# A helical minibinder against a Bacillaceae flagellar operon protein

Target, a flagellar operon protein or one domain of it: METKIHQYHHPVLPNQQRSQPNVKGNIGFQETLQKVQELQITKHAKERMAQRDINIDENDWNKINTKVSEASKKGVTDSLVLMDQYALIVSNKNKMVVTAMDRTEASSKIFTNINGTILID

Starting binder: NEEEIDEIEIMQKRNKELIKVLRDYFKQGGSGEFKKFEKFLKRREKVLKILESIDFKNIKEDKRYEKVKEALTNFRQSLIKFVEKLVKKNQ

Here is the predicted structure of the unmutated complex.
């Protein structure tokens, strides 16, 4: 048995935007775009990280992603990311970690194609 | 050189994945948006075929790798700008 409504209650508010069929919406679209645009690690960088036993935890990756995005807004295209034990070369333009090294290796190099430096504590 | 090829392959895979994800998204929506999306791709189909089928045996100079990366980036940025505008217009 269905419930009957004996009084019709018509709100003064006309309802309109509630029934718009765009619920698939901007939230799902932006999340989808973000997923296909996340910072990727090149095969070369993965190999170097494995060879040098470089392990970057999720918290540091989150910091790196945030600061790379901030630097990109300032026009940085290629970043040197310095951490306590490690260094990364990141293409902000292409959203890629291009290579990785330990800090002793990094300290002996001259970086000529970097227009931004990111420090991660 | 292997590092440049590695980067280009990631960029190609990203563009393919972006197109697939966007196609699936617009397929579920109204037919007007899907038609505009497919028209955008159709207009660029020759460029897209070139970008997807790069023959690395014939790329022997560093500046040719850079031009390929620039083209892949420009296509990706164009596509994202187009679809963001398309979605915003229909809100």
């Amino acid at each position: 048995m269905e419930t009957k409504i004996h009084q019709y209650h018509h709100p003064v508010l006309p309802n309109q935007q509630r029934s718009q069929p765009n619920v698939k919406g901007n939230i799902g679209f932006q999340e989808t775009l973000q997923k296909v645009q996340e910072l990727q690690i090149t095969k070369h960088a993965k190999e170097r990280m494995a060879q040098r036993d470089i392990n970057i935890d999720e918290n540091d990756w989150n910091k790196i992603n945030t600061k790379v995005s901030e630097a990109s807004k300032k026009g940085v295209t290629d970043s040197l990311v310095l951490m306590d034990q490690y260094a990364l070369i990141v293409s902000n333009k292409n959203k890629m970690v291009v290579t990785a090294m330990d800090r002793t290796e990094a300290s002996s190099k001259i970086f000529t194609n970097i227009n931004g430096t990111i420090l991660i504590d | 050189n292997e590092e440049e090829i590695d980067e280009i392959e990631i960029m190609q895979k990203r563009n393919k994945e972006l197109i697939k994800v966007l196609r699936d998204y617009f397929k579920q929506g109204g037919s007007g948006e899907f038609k505009k999306f497919e028209k955008f791709l159709k207009r660029r189909e020759k460029v897209l075929k070139i970008l997807e089928s790069i023959d690395f045996k014939n790329i022997k100079e560093d500046k040719r790798y850079e031009k390929v990366k620039e083209a892949l980036t420009n296509f990706r940025q164009s596509l994202i700008k187009f679809v963001e505008k398309l979605v915003k217009k229909n809100q």

Binder helices 1 and 4 meet a target helix bearing F29, T32, L33 and V36. Helix 1 continues across the target's T42, H44 and M96, while helix 4 reaches its N94. All structures and outcomes here come from prediction rather than experiment. Each candidate mutates the baseline, the best binder so far, and is compared with it.

## The target helix and its flanks

The first candidate is R14→Q + E17→L + V83→M + N90→Q. Binder R14 hydrogen-bonds to the target backbone at E38, N94 and K95, E17 grazes target V36, V83 rests on target F29, and N90 has no steady partner. The predicted effect is positive, and this becomes the baseline. In a shifted pose, Q14 meets the target's V36, L17 its T32, and M83 both F29 and L33, while Q90 skims V23 and K24. Better nonpolar coverage may outweigh the lost hydrogen bonds, though no single mutation can be credited.

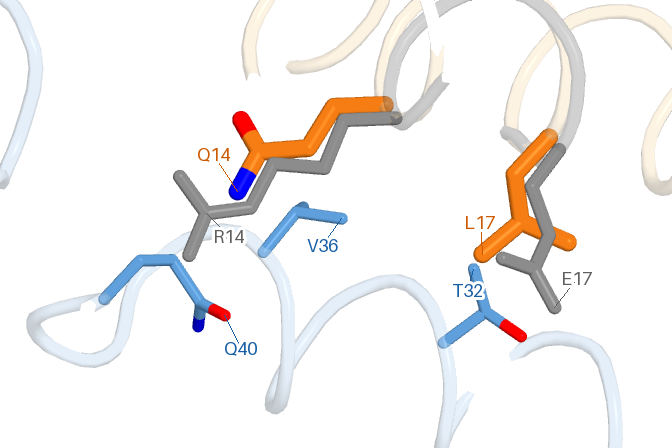
R14→Q + E17→L near target T32, V36 and Q40, with the old binder overlaid on the new pose, old side chains gray, new ones orange and target residues blue. Only one of the repeated predictions is pictured each time, with dashes for its possible hydrogen bonds; only those that persist from model to model count as bonds in the text.

G29→N replaces a binder loop glycine that brushes target P21. It underperforms in silico and is dropped. The asparagine finds no lasting partner, so the loop may give up flexibility for nothing.

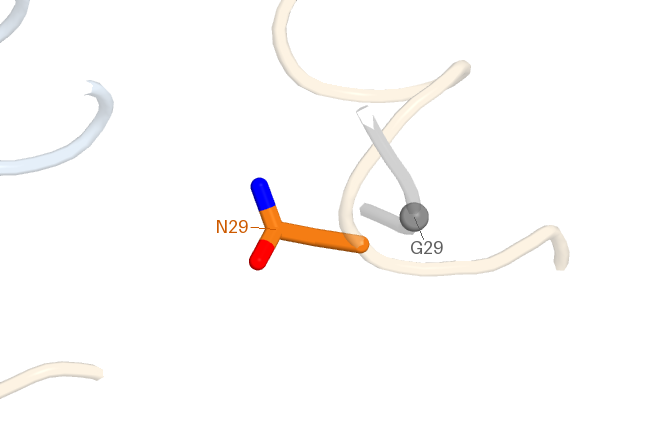
G29→N, with the old binder overlaid on the new pose and no target residue near enough to draw.

T73→S alters a residue that touches and hydrogen-bonds to target N94. The mutation is predicted to be advantageous and joins the baseline. Serine keeps the bond without the packing, suggesting that the hydroxyl matters and the methyl group is unnecessary.

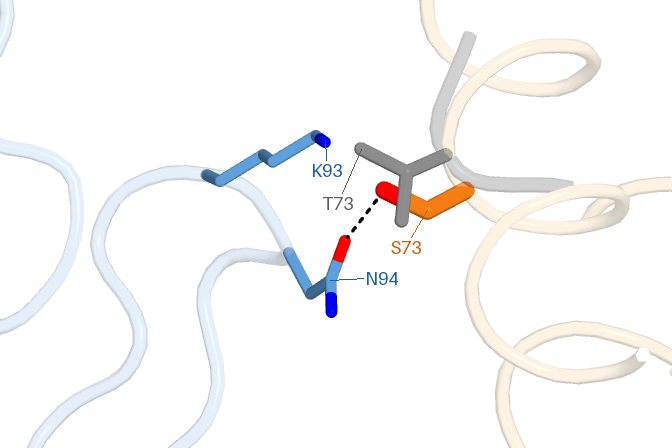
T73→S beside target K93 and N94.

## Along helix 1

In E3→F + E7→Q, the first glutamate hydrogen-bonds to target H44, both touch target V98, and the second also lies on M96. The pair is predicted to be tolerated, with no clear gain, so the baseline stands. F3 lies against the target's H44 and V98, and Q7 keeps M96. Aromatic packing may offset the lost hydrogen bond.

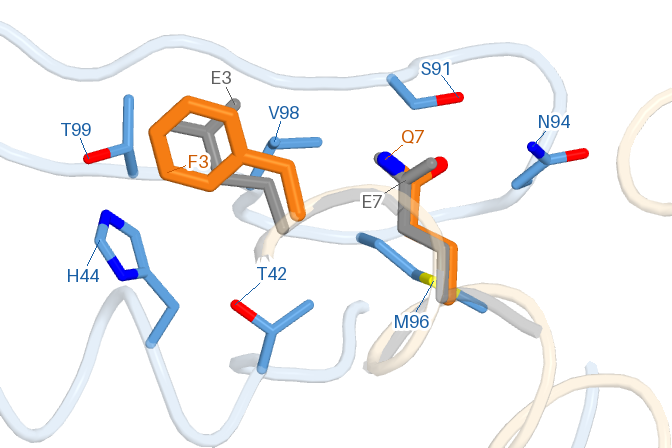
E3→F + E7→Q among target T42, H44, M96 and V98.

Next comes E2→M + E7→N + L17→M + L86→V. Binder E2 sits near the target's like-charged E47, while E7 covers its M96 and V98, L17 its T32, and L86 its F29. The set is predicted to destabilize the complex severely and is discarded. The pose moves, M2 has no steady contact, and N7 loses V98, while M17 and V86 keep their partners. Shortening positions 7 and 86 may loosen the fit.

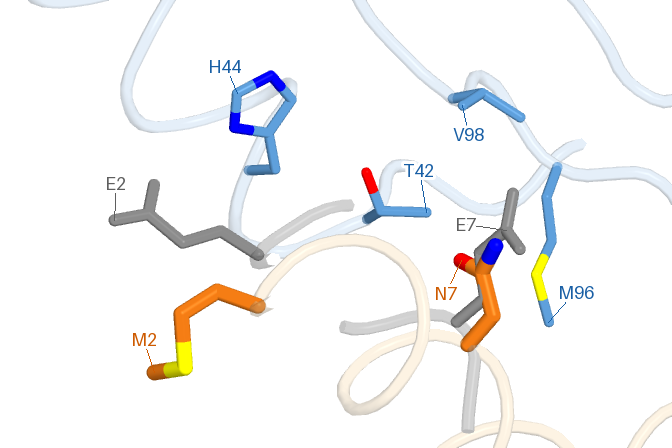
E2→M + E7→N near target T42, H44, M96 and V98.

V21→A trims a binder side chain lying on target F29 and T32. It is predicted to be harmless, but is not adopted. Alanine keeps only T32, and binder L17 loses its contact there, so this packing appears to have some slack.

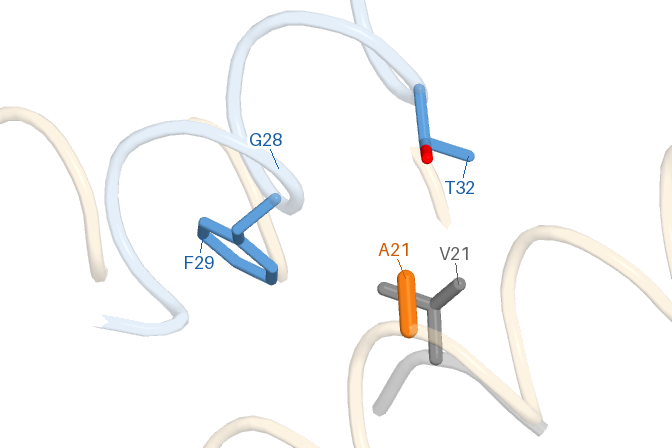
V21→A facing target G28, F29 and T32.

In L18→A + G30→E + E38→K + E52→K, the leucine rests on target V36, the glycine grazes target P21, and neither glutamate has a steady partner. The predicted effect is strongly negative, and the baseline stays. A18 still reaches V36, but the pose shifts, binder I80 leaves target Q37, and the new charged residues make no steady contacts. Thinner cover over V36 is one possible cause among several.

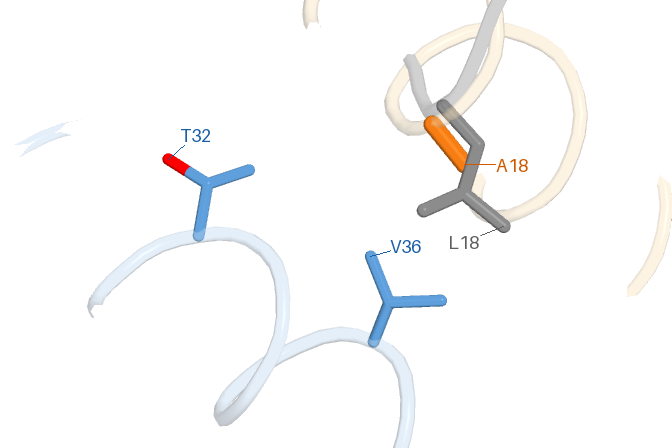
L18→A opposite target T32 and V36.

E7→K reverses the charge of the residue over target M96 and V98. This is predicted to be very damaging and is rejected. Lysine keeps that packing, but binder E3 loses its hydrogen bond to target H44. Since the glutamine variant is tolerated, the likely problem is added positive charge near a lysine-bearing target surface, more than loss of the acid.

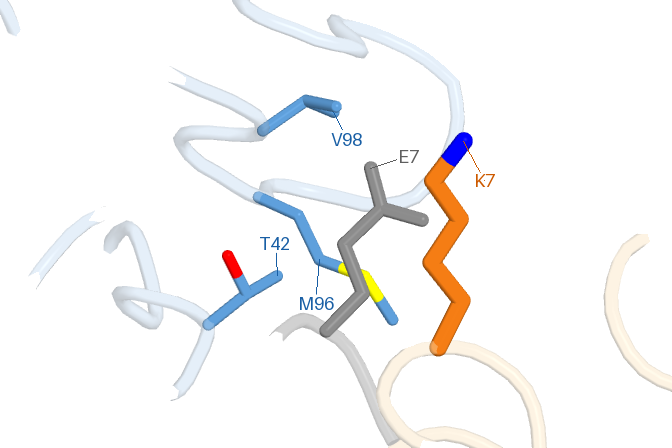
E7→K over target T42, M96 and V98.

Consider D6→K + F34→D + Q77→M + E84→R. Binder D6 hydrogen-bonds to the target backbone at K43 and H44, Q77 touches target K93, E84 touches target L33, and F34 has no steady target contact. The candidate underperforms badly in silico and is set aside. No reliable pose emerges, so explanations are speculative: lysine cannot accept aspartate's hydrogen bonds, and losing F34 might disturb the binder's fold.

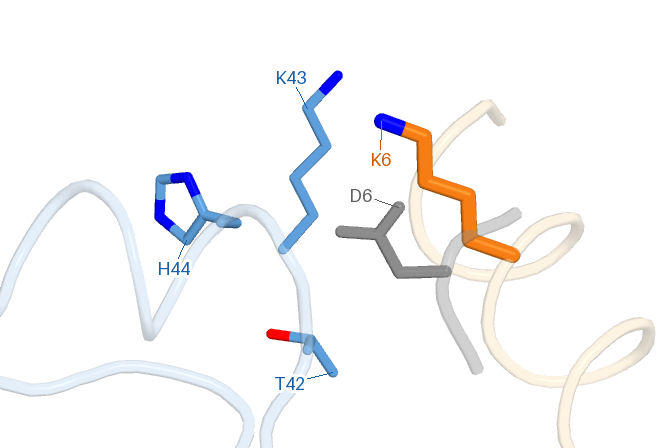
D6→K with target T42, K43 and H44.

Q14→M + K27→R changes a glutamine on target V36 and a lysine with no regular partner. The pair is predicted to be harmful and is not kept. M14 keeps V36 and adds target Q40, while R27 stays unengaged. These contacts do not explain the decline.

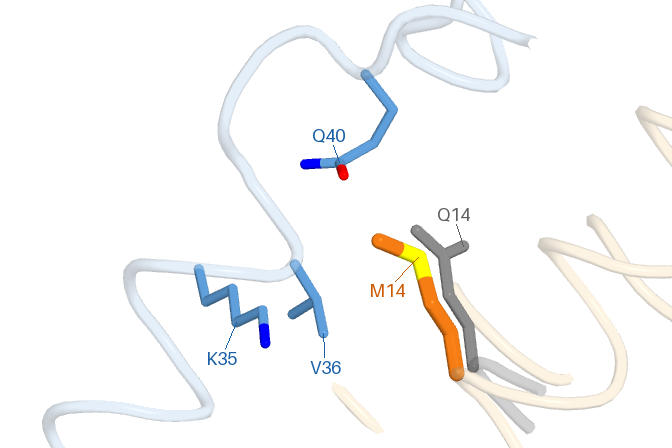
Q14→M near target K35, V36 and Q40.

## The target loop before F29

In Y25→L + E84→K, the tyrosine lies on target V23 and F29, and the glutamate on target L33. This candidate outperforms the baseline in silico and replaces it. L25 adds the target's P21 and N26, and K84 hydrogen-bonds to its Q37. Binder F26 and E33 also meet P21, and Q90 bonds to the loop's backbone. The smaller leucine may let the loop settle closer, but the two mutations are not tested separately.

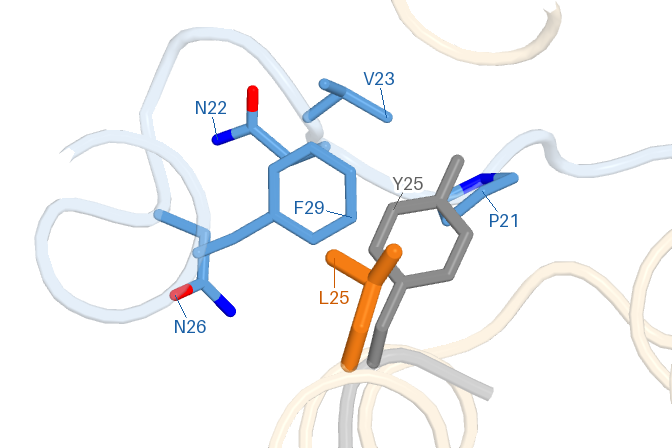
Y25→L among target P21, N22, V23, N26 and F29.

The next candidate is I10→S + G30→S + N74→Y + L86→V. Binder I10 covers target T42 and M96, and L86 touches target F29, while G30 skims the target loop and N74 skims K93. It is predicted to be highly damaging, leaving the baseline unchanged. S10 loses T42, S30 only brushes the loop, Y74 has no steady partner, and V86 stays on F29. A small polar residue at position 10 probably covers methionine poorly, though the other mutations may contribute.

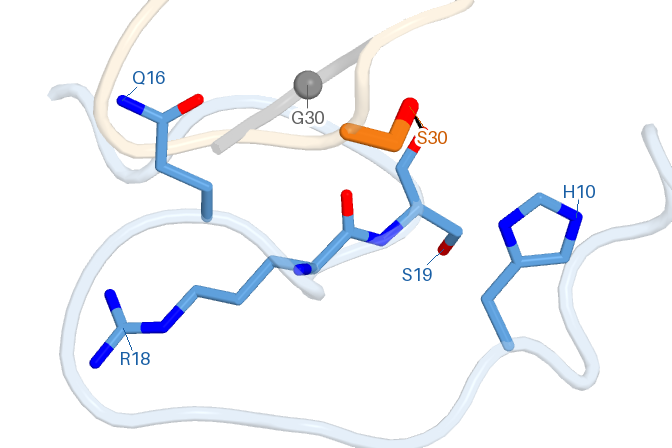
G30→S near target H10, Q16, R18 and S19, with the old binder overlaid on the new pose.

## Helix 4 and the binder loop

In L22→M + S73→R + L86→A + Q91→M, both leucines touch target F29, the serine bonds to target N94, and the glutamine has no steady partner. The predicted effect is sharply negative, and none is retained. M22 keeps F29, A86 loses it, and M91 stays unengaged. R73 still bonds to N94 but lies against the target's positive K93. Repulsion and lost packing could both matter.

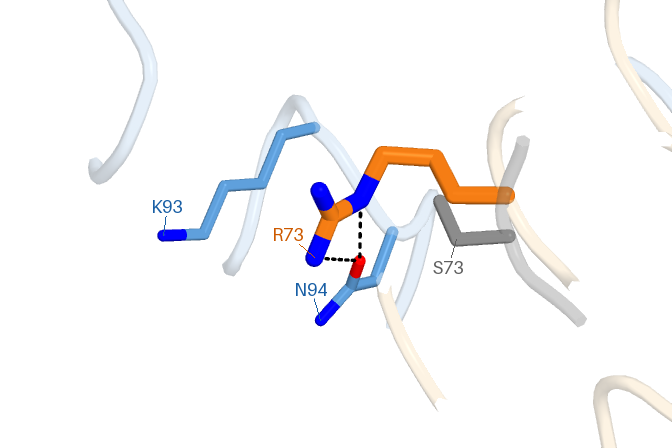
S73→R beside target K93 and N94.

G29→I + E33→K + L86→Y + Q90→A involves binder G29 grazing the target loop, E33 on its P21, Q90 bonded to its backbone, and L86 on target F29. The combination is predicted to destabilize the complex and is dropped. I29 and K33 lack steady contacts, Y86 leaves F29, and A90 cannot make glutamine's hydrogen bonds. The hold on the loop appears to loosen.

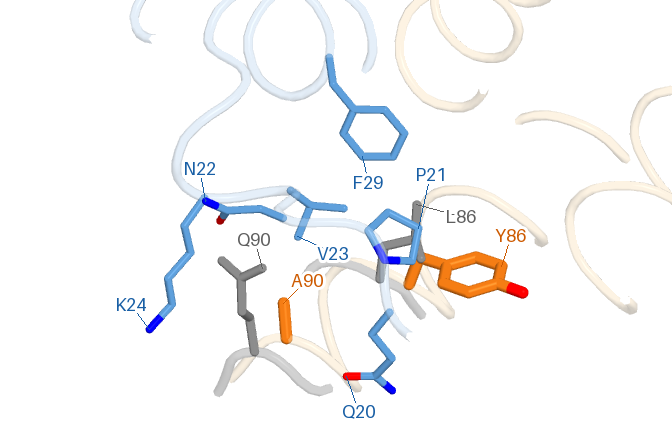
L86→Y + Q90→A near target Q20 to K24 and F29.

S73→K replaces only the serine bonded to target N94. It is predicted to be very harmful, so serine stays. The hydrogen bond disappears, and binder Q77 loses target K93. Together with the arginine variant, this suggests that a long, positive side chain fits poorly beside K93.

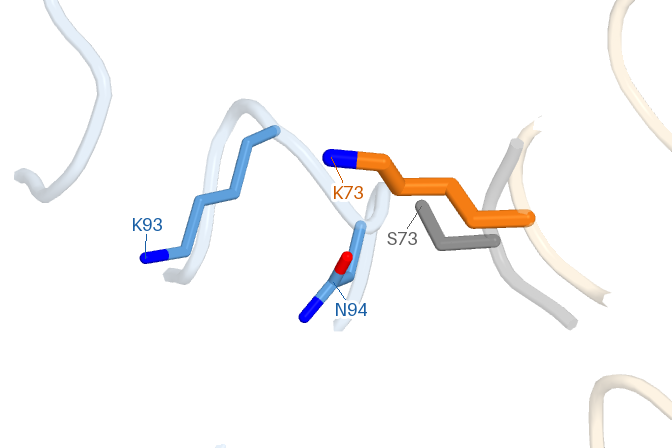
S73→K next to target K93 and N94.

G29→N + K63→P changes the binder glycine brushing target S19 and P21, plus a lysine with no steady target contact. The predicted effect is neutral, and the baseline is kept. N29 now rests on P21, while P63 has no partner. That contact may explain why asparagine fares better than before, but both the baseline and position 63 differ.

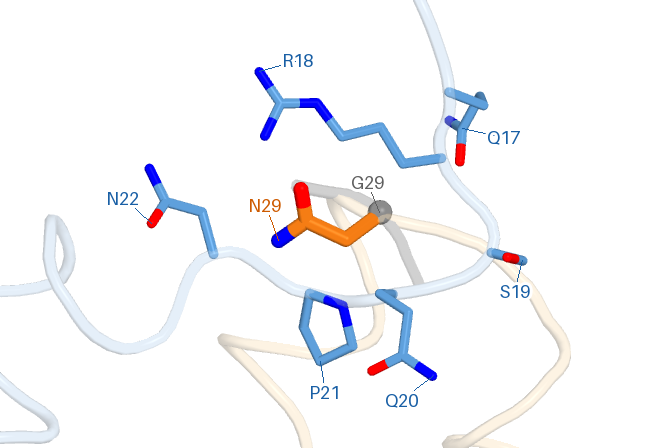
G29→N alongside target Q17 to N22.

## The resulting interface

The best design carries R14→Q + E17→L + Y25→L + T73→S + V83→M + E84→K + N90→Q. It far outperforms the starting binder in silico, with a confidently predicted interface.

Final binder: NEEEIDEIEIMQKQNKLLIKVLRDLFKQGGSGEFKKFEKFLKRREKVLKILESIDFKNIKEDKRYEKVKEALSNFRQSLIKFMKKLVKKQQ

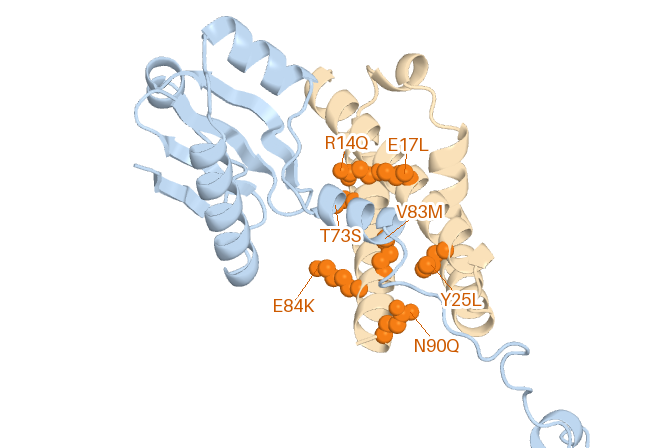
The final complex, with the target pale blue, the binder pale orange and side chains that differ from the start as orange spheres.

The predictions favor a nonpolar center, with binder L22, L25, M83, L86 and V87 around target F29, L18 and I80 on target V36, and I10 and M11 on target M96. Position 21 tolerates alanine. Every candidate replacing L86 fares worse, although always alongside other mutations.

At the edges, they favor polar partners: binder S73 for target N94, D6 for the backbone at H44, K84 for Q37, and Q90 for the loop backbone from P21 to K24. The clearest things to avoid, each shown by a single mutation, are lysine at position 7 and lysine at position 73, where the predictions prefer a small hydroxyl side chain.